The starting design is a 124-residue nanobody that sits with its three CDR loops against a largely helical patch of nitrogen regulatory protein P-II from Flavobacteriaceae. All structures and binding effects described here are computed predictions, and none has been measured.

Target sequence: MKLLLITAVSDFEKEIKQLLKKVNVKSYSYNNVKGVSNTTTEELNSNWFGAEHIENDSVVFYVFVDKEKVDHFFEQVHLFNSKLDSVSKIHLASFNIEKHN

Starting binder sequence: QVQLQESGGGLVQAGGSLRLSCTTSGFTGPTIESSWFRQAPGEEREFVGAIRGSSGRTDYADSVKGRFTISRDNAKNTFYLQMNSLKTEDTAVYYCAKKQLIYDDGDFVVKTYWGQGTQVTVSS

Predicted complex (target, then binder):
């Protein structure tokens, strides 16, 4: 069993739920957070306020998942992200679990 | 049914200002990008500027940088193009567009929706 940590802007909450359903993940927990990202001055242009920190309403998902589903879920997240042309992508990591019930 | 409707076009003197609005309805799911394009007679439609869905970052064509500003009001389902220091070269039909992420038949796809256009005429 693995732990998936999924973070994204809150706009993608429904989409994350659909991706989890597509790989037959039936249970998970999630909560709202503030997400922060840094931006280079070049991306903001010289005429814009030099905001290096952009705070967004974001969501975090905590998913205990069978290891057999991990690669399929990563593939689905990769395909989803490939359709986006912005920095607001779904971020995903899997963790080994030392002990679980 | 999704809809986009531009308003605020008209006749303005060179050096003047004008604000376009794009009112949207019927959209579900996240917006990837809200954008403005323009088309002068006999020319292809050209990109003017865009605002990114979640980040709110803007990007503009070189010809309008520093003169045009895109903003949005999500409570009103509306985004705007503020046009300052207008030139006769800015005369065109202006179109708003919305790039959406939609869930279609088990997959996510990107689809672009267009308004019908509003005329902006800049007189010398």
């Amino acid at each position: 069993m693995k732990l998936l940590l999924i973070t994204a802007v809150s706009d993608f909450e429904k989409e994350i739920k659909q991706l989890l359903k597509k790989v037959n993940v039936k249970s998970y927990s999630y909560n709202n957070v503030k997400g922060v990202s840094n931006t280079t001055t070049e991306e903001l242009n010289s005429n814009w306020f030099g905001a290096e920190h952009i705070e967004n309403d974001s969501v975090v998902f905590y998913v205990f998942v069978d290891k057999e589903k991990v690669d399929h879920f990563f593939e689905q997240v990769h395909l989803f992200n490939s359709k986006l042309d912005s920095v607001s992508k779904i971020h995903l990591a899997s963790f080994n679990i030392e002990k679980h019930n | 049914q999704v809809q986009l409707q531009e308003s605020g076009g008209g006749l303005v003197q060179a050096g003047g200002s004008l604000r376009l609005s794009c009112t949207t309805s019927g959209f579900t799911g996240p917006t990837i990008e809200s954008s403005w394009f323009r088309q002068a007679p006999g020319e292809e439609r050209e990109f003017v500027g865009a605002i990114r869905g979640s980040s709110g970052r803007t990007d503009y064509a070189d010809s309008v940088k520093g003169r045009f500003t895109i903003s949005r009001d999500n409570a009103k389902n509306t985004f705007y193009l503020q046009m300052n220091s207008l030139k006769t070269e800015d005369t065109a039909v202006y179109y708003c567009a919305k790039k959406q992420l939609i869930y279609d038949d088990g997959d996510f796809v990107v689809k672009t929706y267009w308004g019908q256009g509003t005329q902006v005429t800049v007189s010398s």

Residues are numbered sequentially along each chain, not by an antibody scheme. In the binder's CDR3, Phe108 nestles among target Glu15, Gln18, Leu19 and Phe80. Binder Leu101, Tyr103 and Val110 extend this packing, while binder Gly106 and Asp107 hold target Lys22. CDR1 rests Pro30 against the target and brings Glu33 near the like charge of target Asp85, and CDR2 contributes Ser54 and Arg57. Each variant is built on the running best, and its substitutions carry forward only if predicted binding improves.

The first variant combines Pro30Val and Ser54Lys. The proline lies against target Phe12 and Glu15, and the serine touches target Val9 and hydrogen-bonds to Ser88. Following these substitutions, the complex is predicted to be about equally stable. The valine keeps the proline's partners, the lysine forms a salt bridge with target Asp11, and binder Thr28 and Leu101 reach target Lys14 and Lys83, respectively. These gains may simply offset the serine's lost contacts.

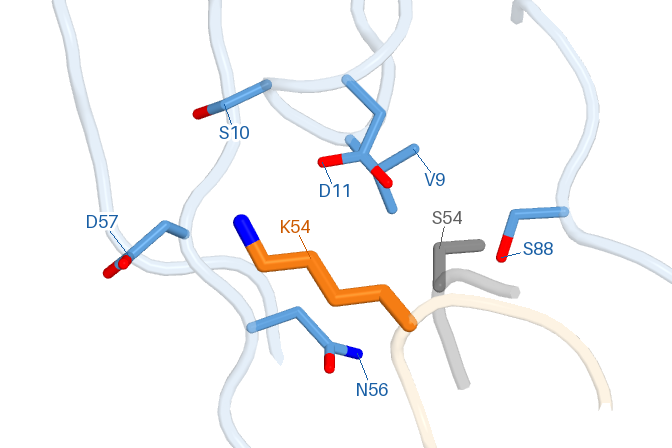
Ser54Lys near target Val9, Asp11 and Ser88, with the old side chain gray, the new one orange and target residues blue. The close-ups each come from a single predicted structure, whose polar contacts are dashed; the discussion ignores those that don't recur across predictions.

Gly29Tyr places a ring on a CDR1 glycine that only grazes target Glu15. If the binder takes on this substitution, its engagement will likely be impaired. No reliable bound arrangement emerges, so contacts cannot explain the loss.

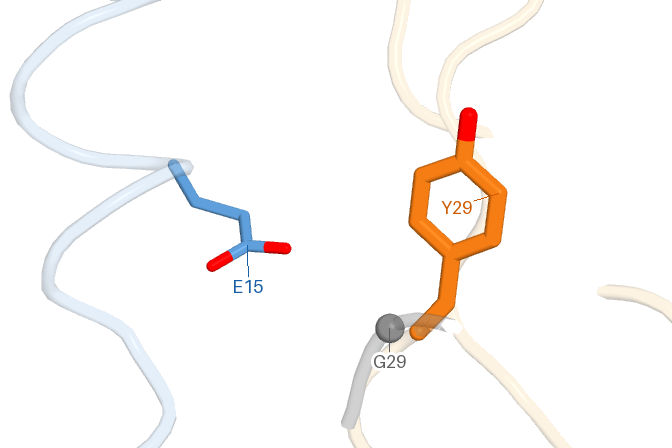
Gly29Tyr beside target Glu15.

Arg57Ser, Phe108Ile and Val109Ser replace an arginine paired with target Glu43, the central CDR3 ring and a valine that brushes target Lys83. Predicted binding is weakened relative to the running best, and the binder's placement is uncertain. Losing the ring or the salt bridge could be responsible.

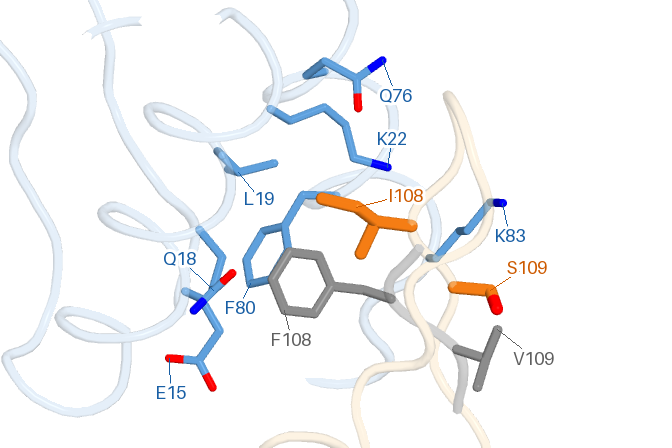
Phe108Ile and Val109Ser with target Gln18, Leu19, Phe80 and Lys83.

Arg57Ser, Phe108Val and Val110Trp remove the same salt bridge and ring, and enlarge a residue resting on target Lys83. This variant is a weaker predicted binder than the running best, with no dependable pose. A nearby tryptophan apparently cannot make up for what is removed.

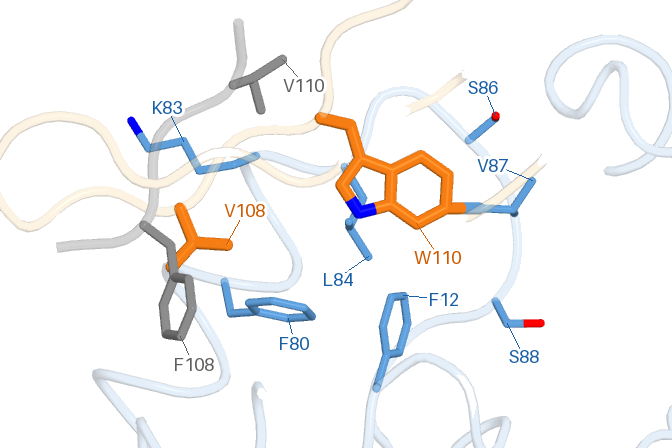
Phe108Val and Val110Trp with target Phe12, Phe80, Lys83 and Leu84.

Val109Gln makes a polar residue of the valine that brushes target Lys83. After this change, the modelled complex is about as stable as before. The glutamine also just skims that lysine, which suggests that this side chain contributes little to the interface.

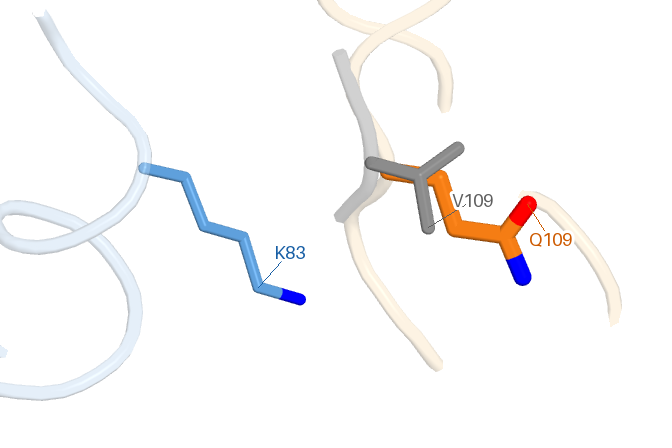
Val109Gln beside target Lys83.

Pro30Ser, Ser54Gly and Arg57Gly alter the proline against target Phe12 and Glu15, the serine at target Val9 and Ser88, and the arginine paired with target Glu43. With these substitutions, engagement is expected to suffer. The pose is unresolved, but trimming three contacting side chains may both cost interactions and loosen the loops.

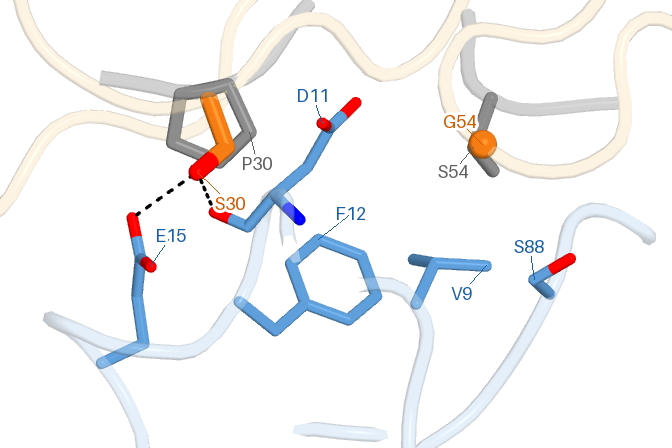
Pro30Ser and Ser54Gly with target Val9, Phe12, Glu15 and Ser88.

Pro30Val and Leu101Ile change the proline against target Phe12 and Glu15 and the leucine against target Phe80. Predicted binding improves, and this variant becomes the running best. Both new residues keep the old partners, while the valine adds target Asp11 and the isoleucine adds target Leu84. Their β-branched side chains may fit this largely nonpolar patch more closely, although neither substitution can be credited alone.

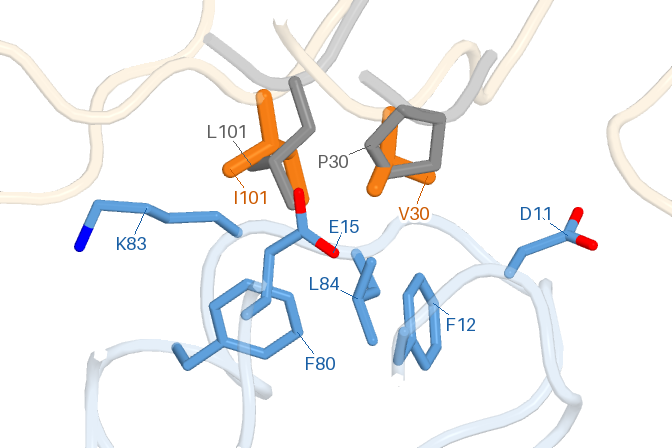
Pro30Val and Leu101Ile with target Asp11, Phe12, Glu15, Phe80 and Leu84.

Gly29Tyr is now made on this new background, where the glycine still only grazes target Glu15. The result is a weaker predicted binder than the running best. Binder Val30 gains a backbone hydrogen bond to target Glu15, but the tyrosine merely skims target Lys14 and Glu15. Such slight contact may not repay the loss of glycine's backbone freedom.

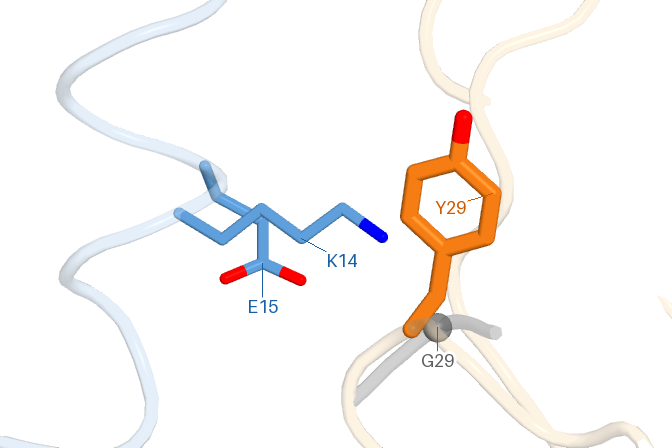
Gly29Tyr near target Lys14 and Glu15.

The next variant joins Gly29Tyr to Gln100Ala and Tyr103Trp. Binder Gly29 grazes target Glu15, binder Gln100 has no lasting partner, and binder Tyr103 lies against target Gln18 and hydrogen-bonds to it. Following these substitutions, the complex is predicted to be more stable, and all three carry forward.

Binder Tyr29 now settles against target Lys14, Glu15 and Gln18 and takes over the hydrogen bond to Gln18, while the tryptophan spans target Gln18 and Lys22. The alanine makes no steady contact. Binder Phe27 gains target Lys14, the binder's Val30 gains a backbone hydrogen bond to target Glu15, and binder Ile101 loses target Leu84. Flat rings can cover the hydrocarbon stems of long polar side chains, which may explain the fit. Since Gly29Tyr alone is unfavorable, any benefit from it seems to depend on its companions.

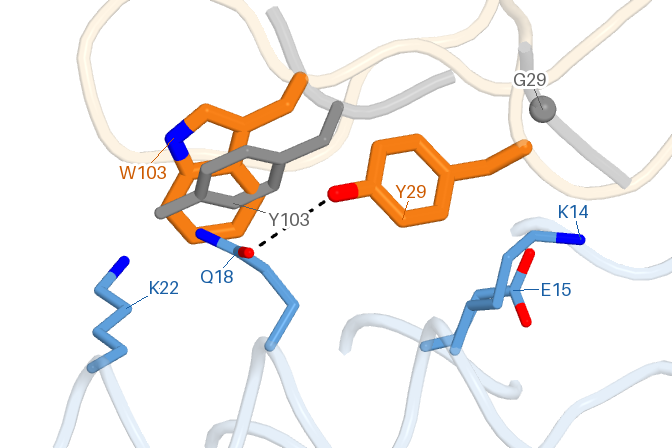
Gly29Tyr and Tyr103Trp with target Lys14, Glu15, Gln18 and Lys22.

Phe27Trp, Ile101Leu and Phe108Leu alter the ring on target Lys14, the isoleucine on target Phe80 and the central ring, which by now also reaches target Lys83. A binder carrying them will likely engage far less well. It cannot be placed with confidence. Leucine may underfill the central site, though the other changes could share the blame.

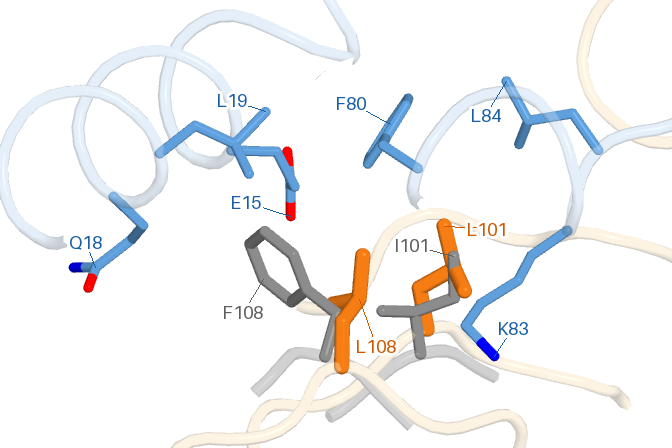
Phe108Leu and Ile101Leu with target Glu15, Leu19, Phe80 and Leu84.

Phe27Arg and Val110Leu replace residues that lean on target Lys14 and Lys83, respectively. Predicted binding is greatly weakened, and no clear pose remains. Repulsion between the arginine and target Lys14 is plausible, as is a poor fit of the longer leucine.

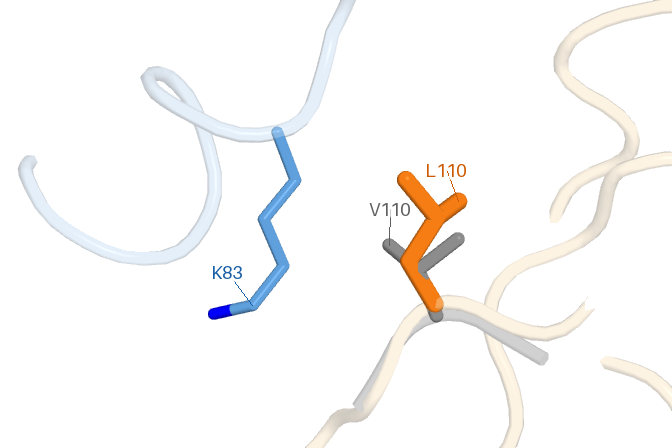
Val110Leu beside target Lys83.

Val110Lys changes only the valine against target Lys83. This variant is computed to bind more weakly than the running best. The new lysine keeps the contact, so the cost may come from adjacent positive charges or from losing valine's compact shape.

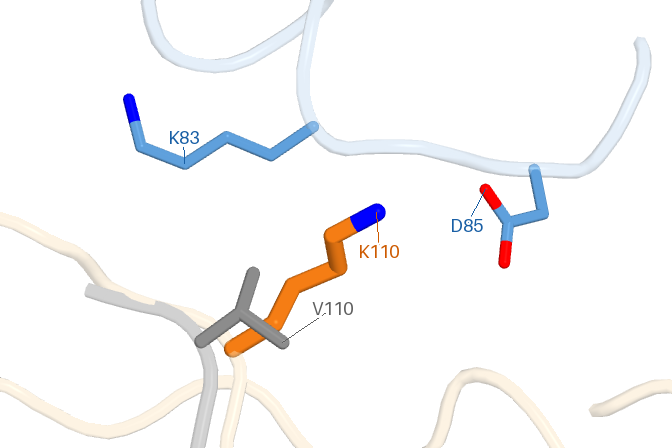
Val110Lys with target Lys83 and Asp85.

Val30Lys and Val109Thr replace two valines. The first rests on target Phe12 and Glu15, with a backbone hydrogen bond to the latter, and the second brushes target Lys83. Afterward, the modelled complex is much less stable. The lysine forms a salt bridge with target Glu15 and a hydrogen bond to the backbone of Asp11, while the threonine has no steady partner. The pose also shifts: binder Ser54 reaches target Asp11 and binder Ile101 meets target Phe12, but binder Phe27 and Tyr29 leave target Lys14, and the tyrosine leaves target Glu15 too. The new polar bonds apparently do not repay the disturbed packing.

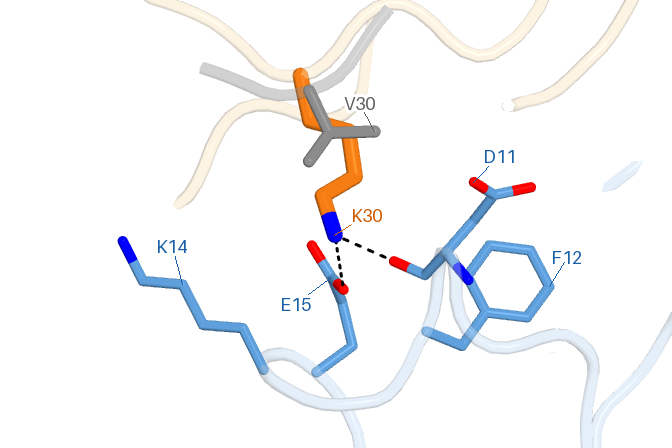
Val30Lys with target Asp11, Phe12, Lys14 and Glu15, the old binder laid onto the new pose.

Phe27Tyr, Val30Glu and Gly106Tyr change the ring on target Lys14, the valine on target Phe12 and Glu15, and the glycine whose backbone bonds to target Lys22. With these, engagement is expected to be severely impaired. No trustworthy pose is available, but the glutamate may be repelled by target Asp11 and Glu15, and the CDR3 loop may need its glycine.

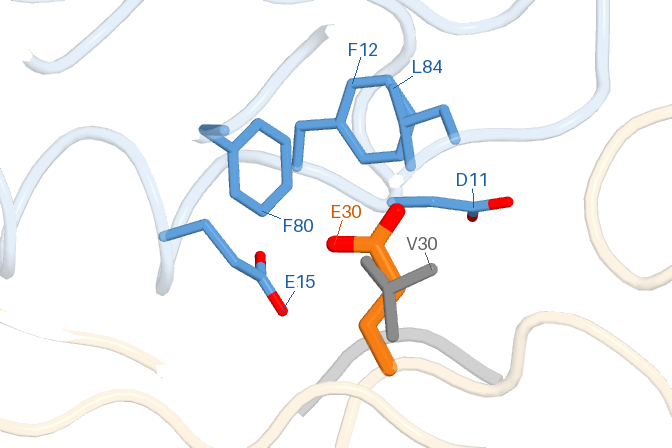
Val30Glu near target Asp11, Phe12 and Glu15, the variant laid onto the earlier design's pose.

Val30Ile and Ile102Val lengthen the valine on target Phe12 and Glu15 and shorten an isoleucine with no lasting target contact. Predicted binding falls below that of the running best. Binder Ile30 adds target Asp11 and binder Ile101 adds target Lys83, but the backbone hydrogen bond to target Glu15 disappears, as does the bond from binder Tyr29 to target Gln18. The extra bulk may nudge CDR1 out of position, although an indirect effect of Ile102Val is possible.

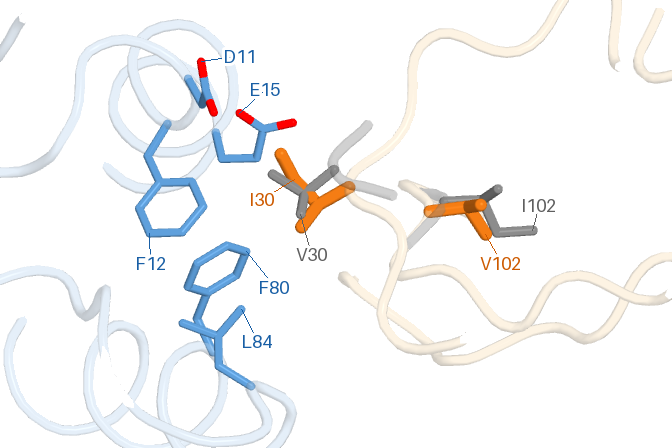
Val30Ile and Ile102Val with target Asp11, Phe12, Glu15 and Phe80.

Tyr29Gly and Val30Pro restore the starting CDR1 where it meets target Phe12, Lys14, Glu15 and Gln18, and Thr112Tyr enlarges a residue with no steady partner. This variant is a far weaker predicted binder, and its placement is unclear. Losing the CDR1 packing is a likely cause, though the effect of Thr112Tyr cannot be separated.

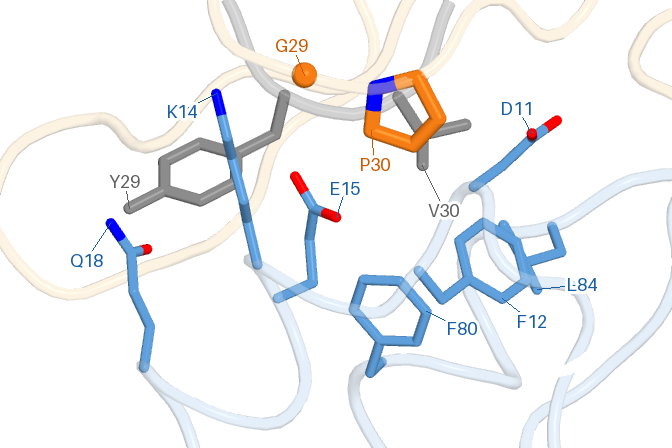
Val30Pro and Tyr29Gly with target Phe12, Lys14, Glu15 and Gln18.

Gly106Met and Phe108Tyr alter the glycine bonded to target Lys22 and the central ring over target Leu19 and Phe80. Following them, the complex is predicted to be far less stable, with no well-defined pose. Burying a hydroxyl could be costly, and so could adding a side chain where the loop has a glycine.

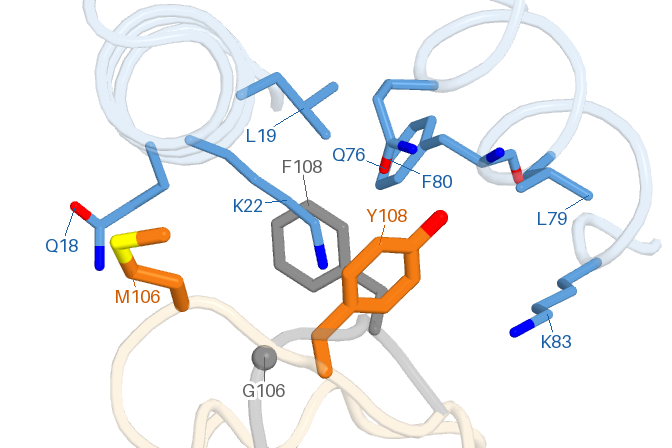
Phe108Tyr and Gly106Met with target Gln18, Leu19, Lys22 and Phe80.

Asp105Asn neutralizes a CDR3 residue that has no persistent target contact. If the binder takes it on, engagement will likely be enhanced, and the substitution carries forward. The asparagine has no steady partner either, and binder Phe27 loses its hold on target Lys14, so the contacts do not explain the gain. Less charge crowding beside binder Asp104 and Asp107 is one possibility.

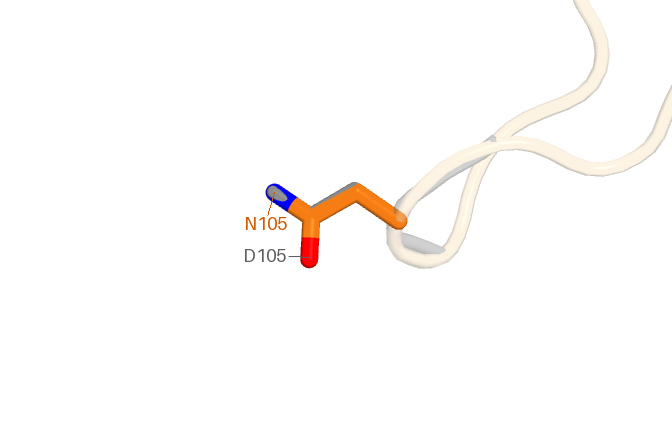
Asp105Asn, with no target residue close enough to be drawn.

Val30Tyr and Trp103Asp replace the valine on target Phe12 and Glu15 and the tryptophan across target Gln18 and Lys22. Predicted binding is weakened relative to the running best. The tyrosine lies against target Asp11, Phe12 and Leu84 and keeps the backbone bond to Glu15. Binder Ser54 hydrogen-bonds to target Ser88, and binder Glu33 is no longer close to target Asp85. The aspartate, however, scarcely reaches target Gln18, and the lost ring may outweigh these gains.

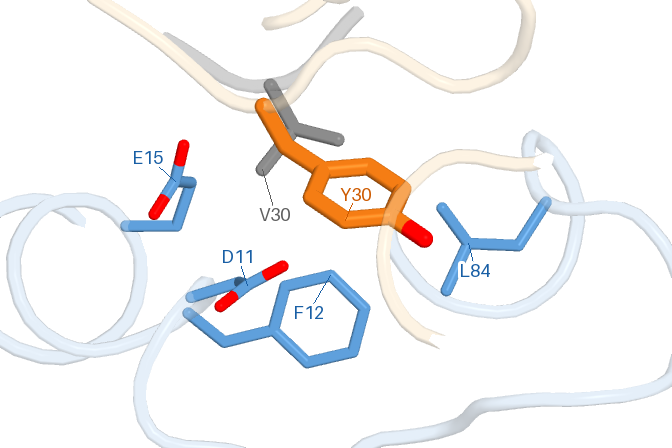
Val30Tyr with target Asp11, Phe12, Glu15 and Leu84.

The best design overall carries Gly29Tyr, Pro30Val, Gln100Ala, Leu101Ile, Tyr103Trp and Asp105Asn. It is predicted to bind far better than the starting design, with moderate confidence in the modelled interface.

Final binder sequence: QVQLQESGGGLVQAGGSLRLSCTTSGFTYVTIESSWFRQAPGEEREFVGAIRGSSGRTDYADSVKGRFTISRDNAKNTFYLQMNSLKTEDTAVYYCAKKAIIWDNGDFVVKTYWGQGTQVTVSS

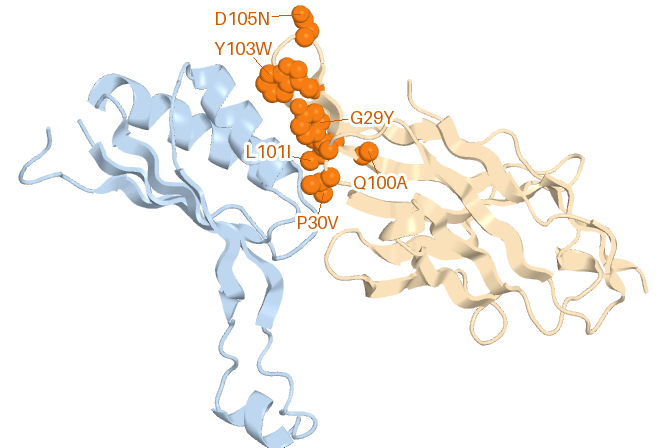
The whole final complex, with the target pale blue, the binder pale orange and side chains that differ from the start as orange spheres.

Against this target, the predictions favor aromatic and compact nonpolar side chains in CDR1 and CDR3. Binder Phe108 occupies the center, over target Leu19 and Phe80, with binder Ile101 on target Phe80 and binder Val110 on target Lys83. Binder Tyr29 and Trp103, favored as a set with Ala100, cover the target helix from Lys14 to Lys22. Valine suits binder position 30, against target Phe12 and Glu15. Binder Gly106 and Asp107 secure target Lys22, and neutral asparagine is preferred to aspartate at binder position 105.

The predictions argue against lysine at binder position 110 and against introducing Tyr29 alone. They also disfavor every variant that replaces binder Phe108 or Gly106, removes the ring at 103, or puts a charged or larger residue at 30, although each of those changes comes with others. Added contacts, even a salt bridge, appear to be a poor trade when they disturb the packing along the target helix.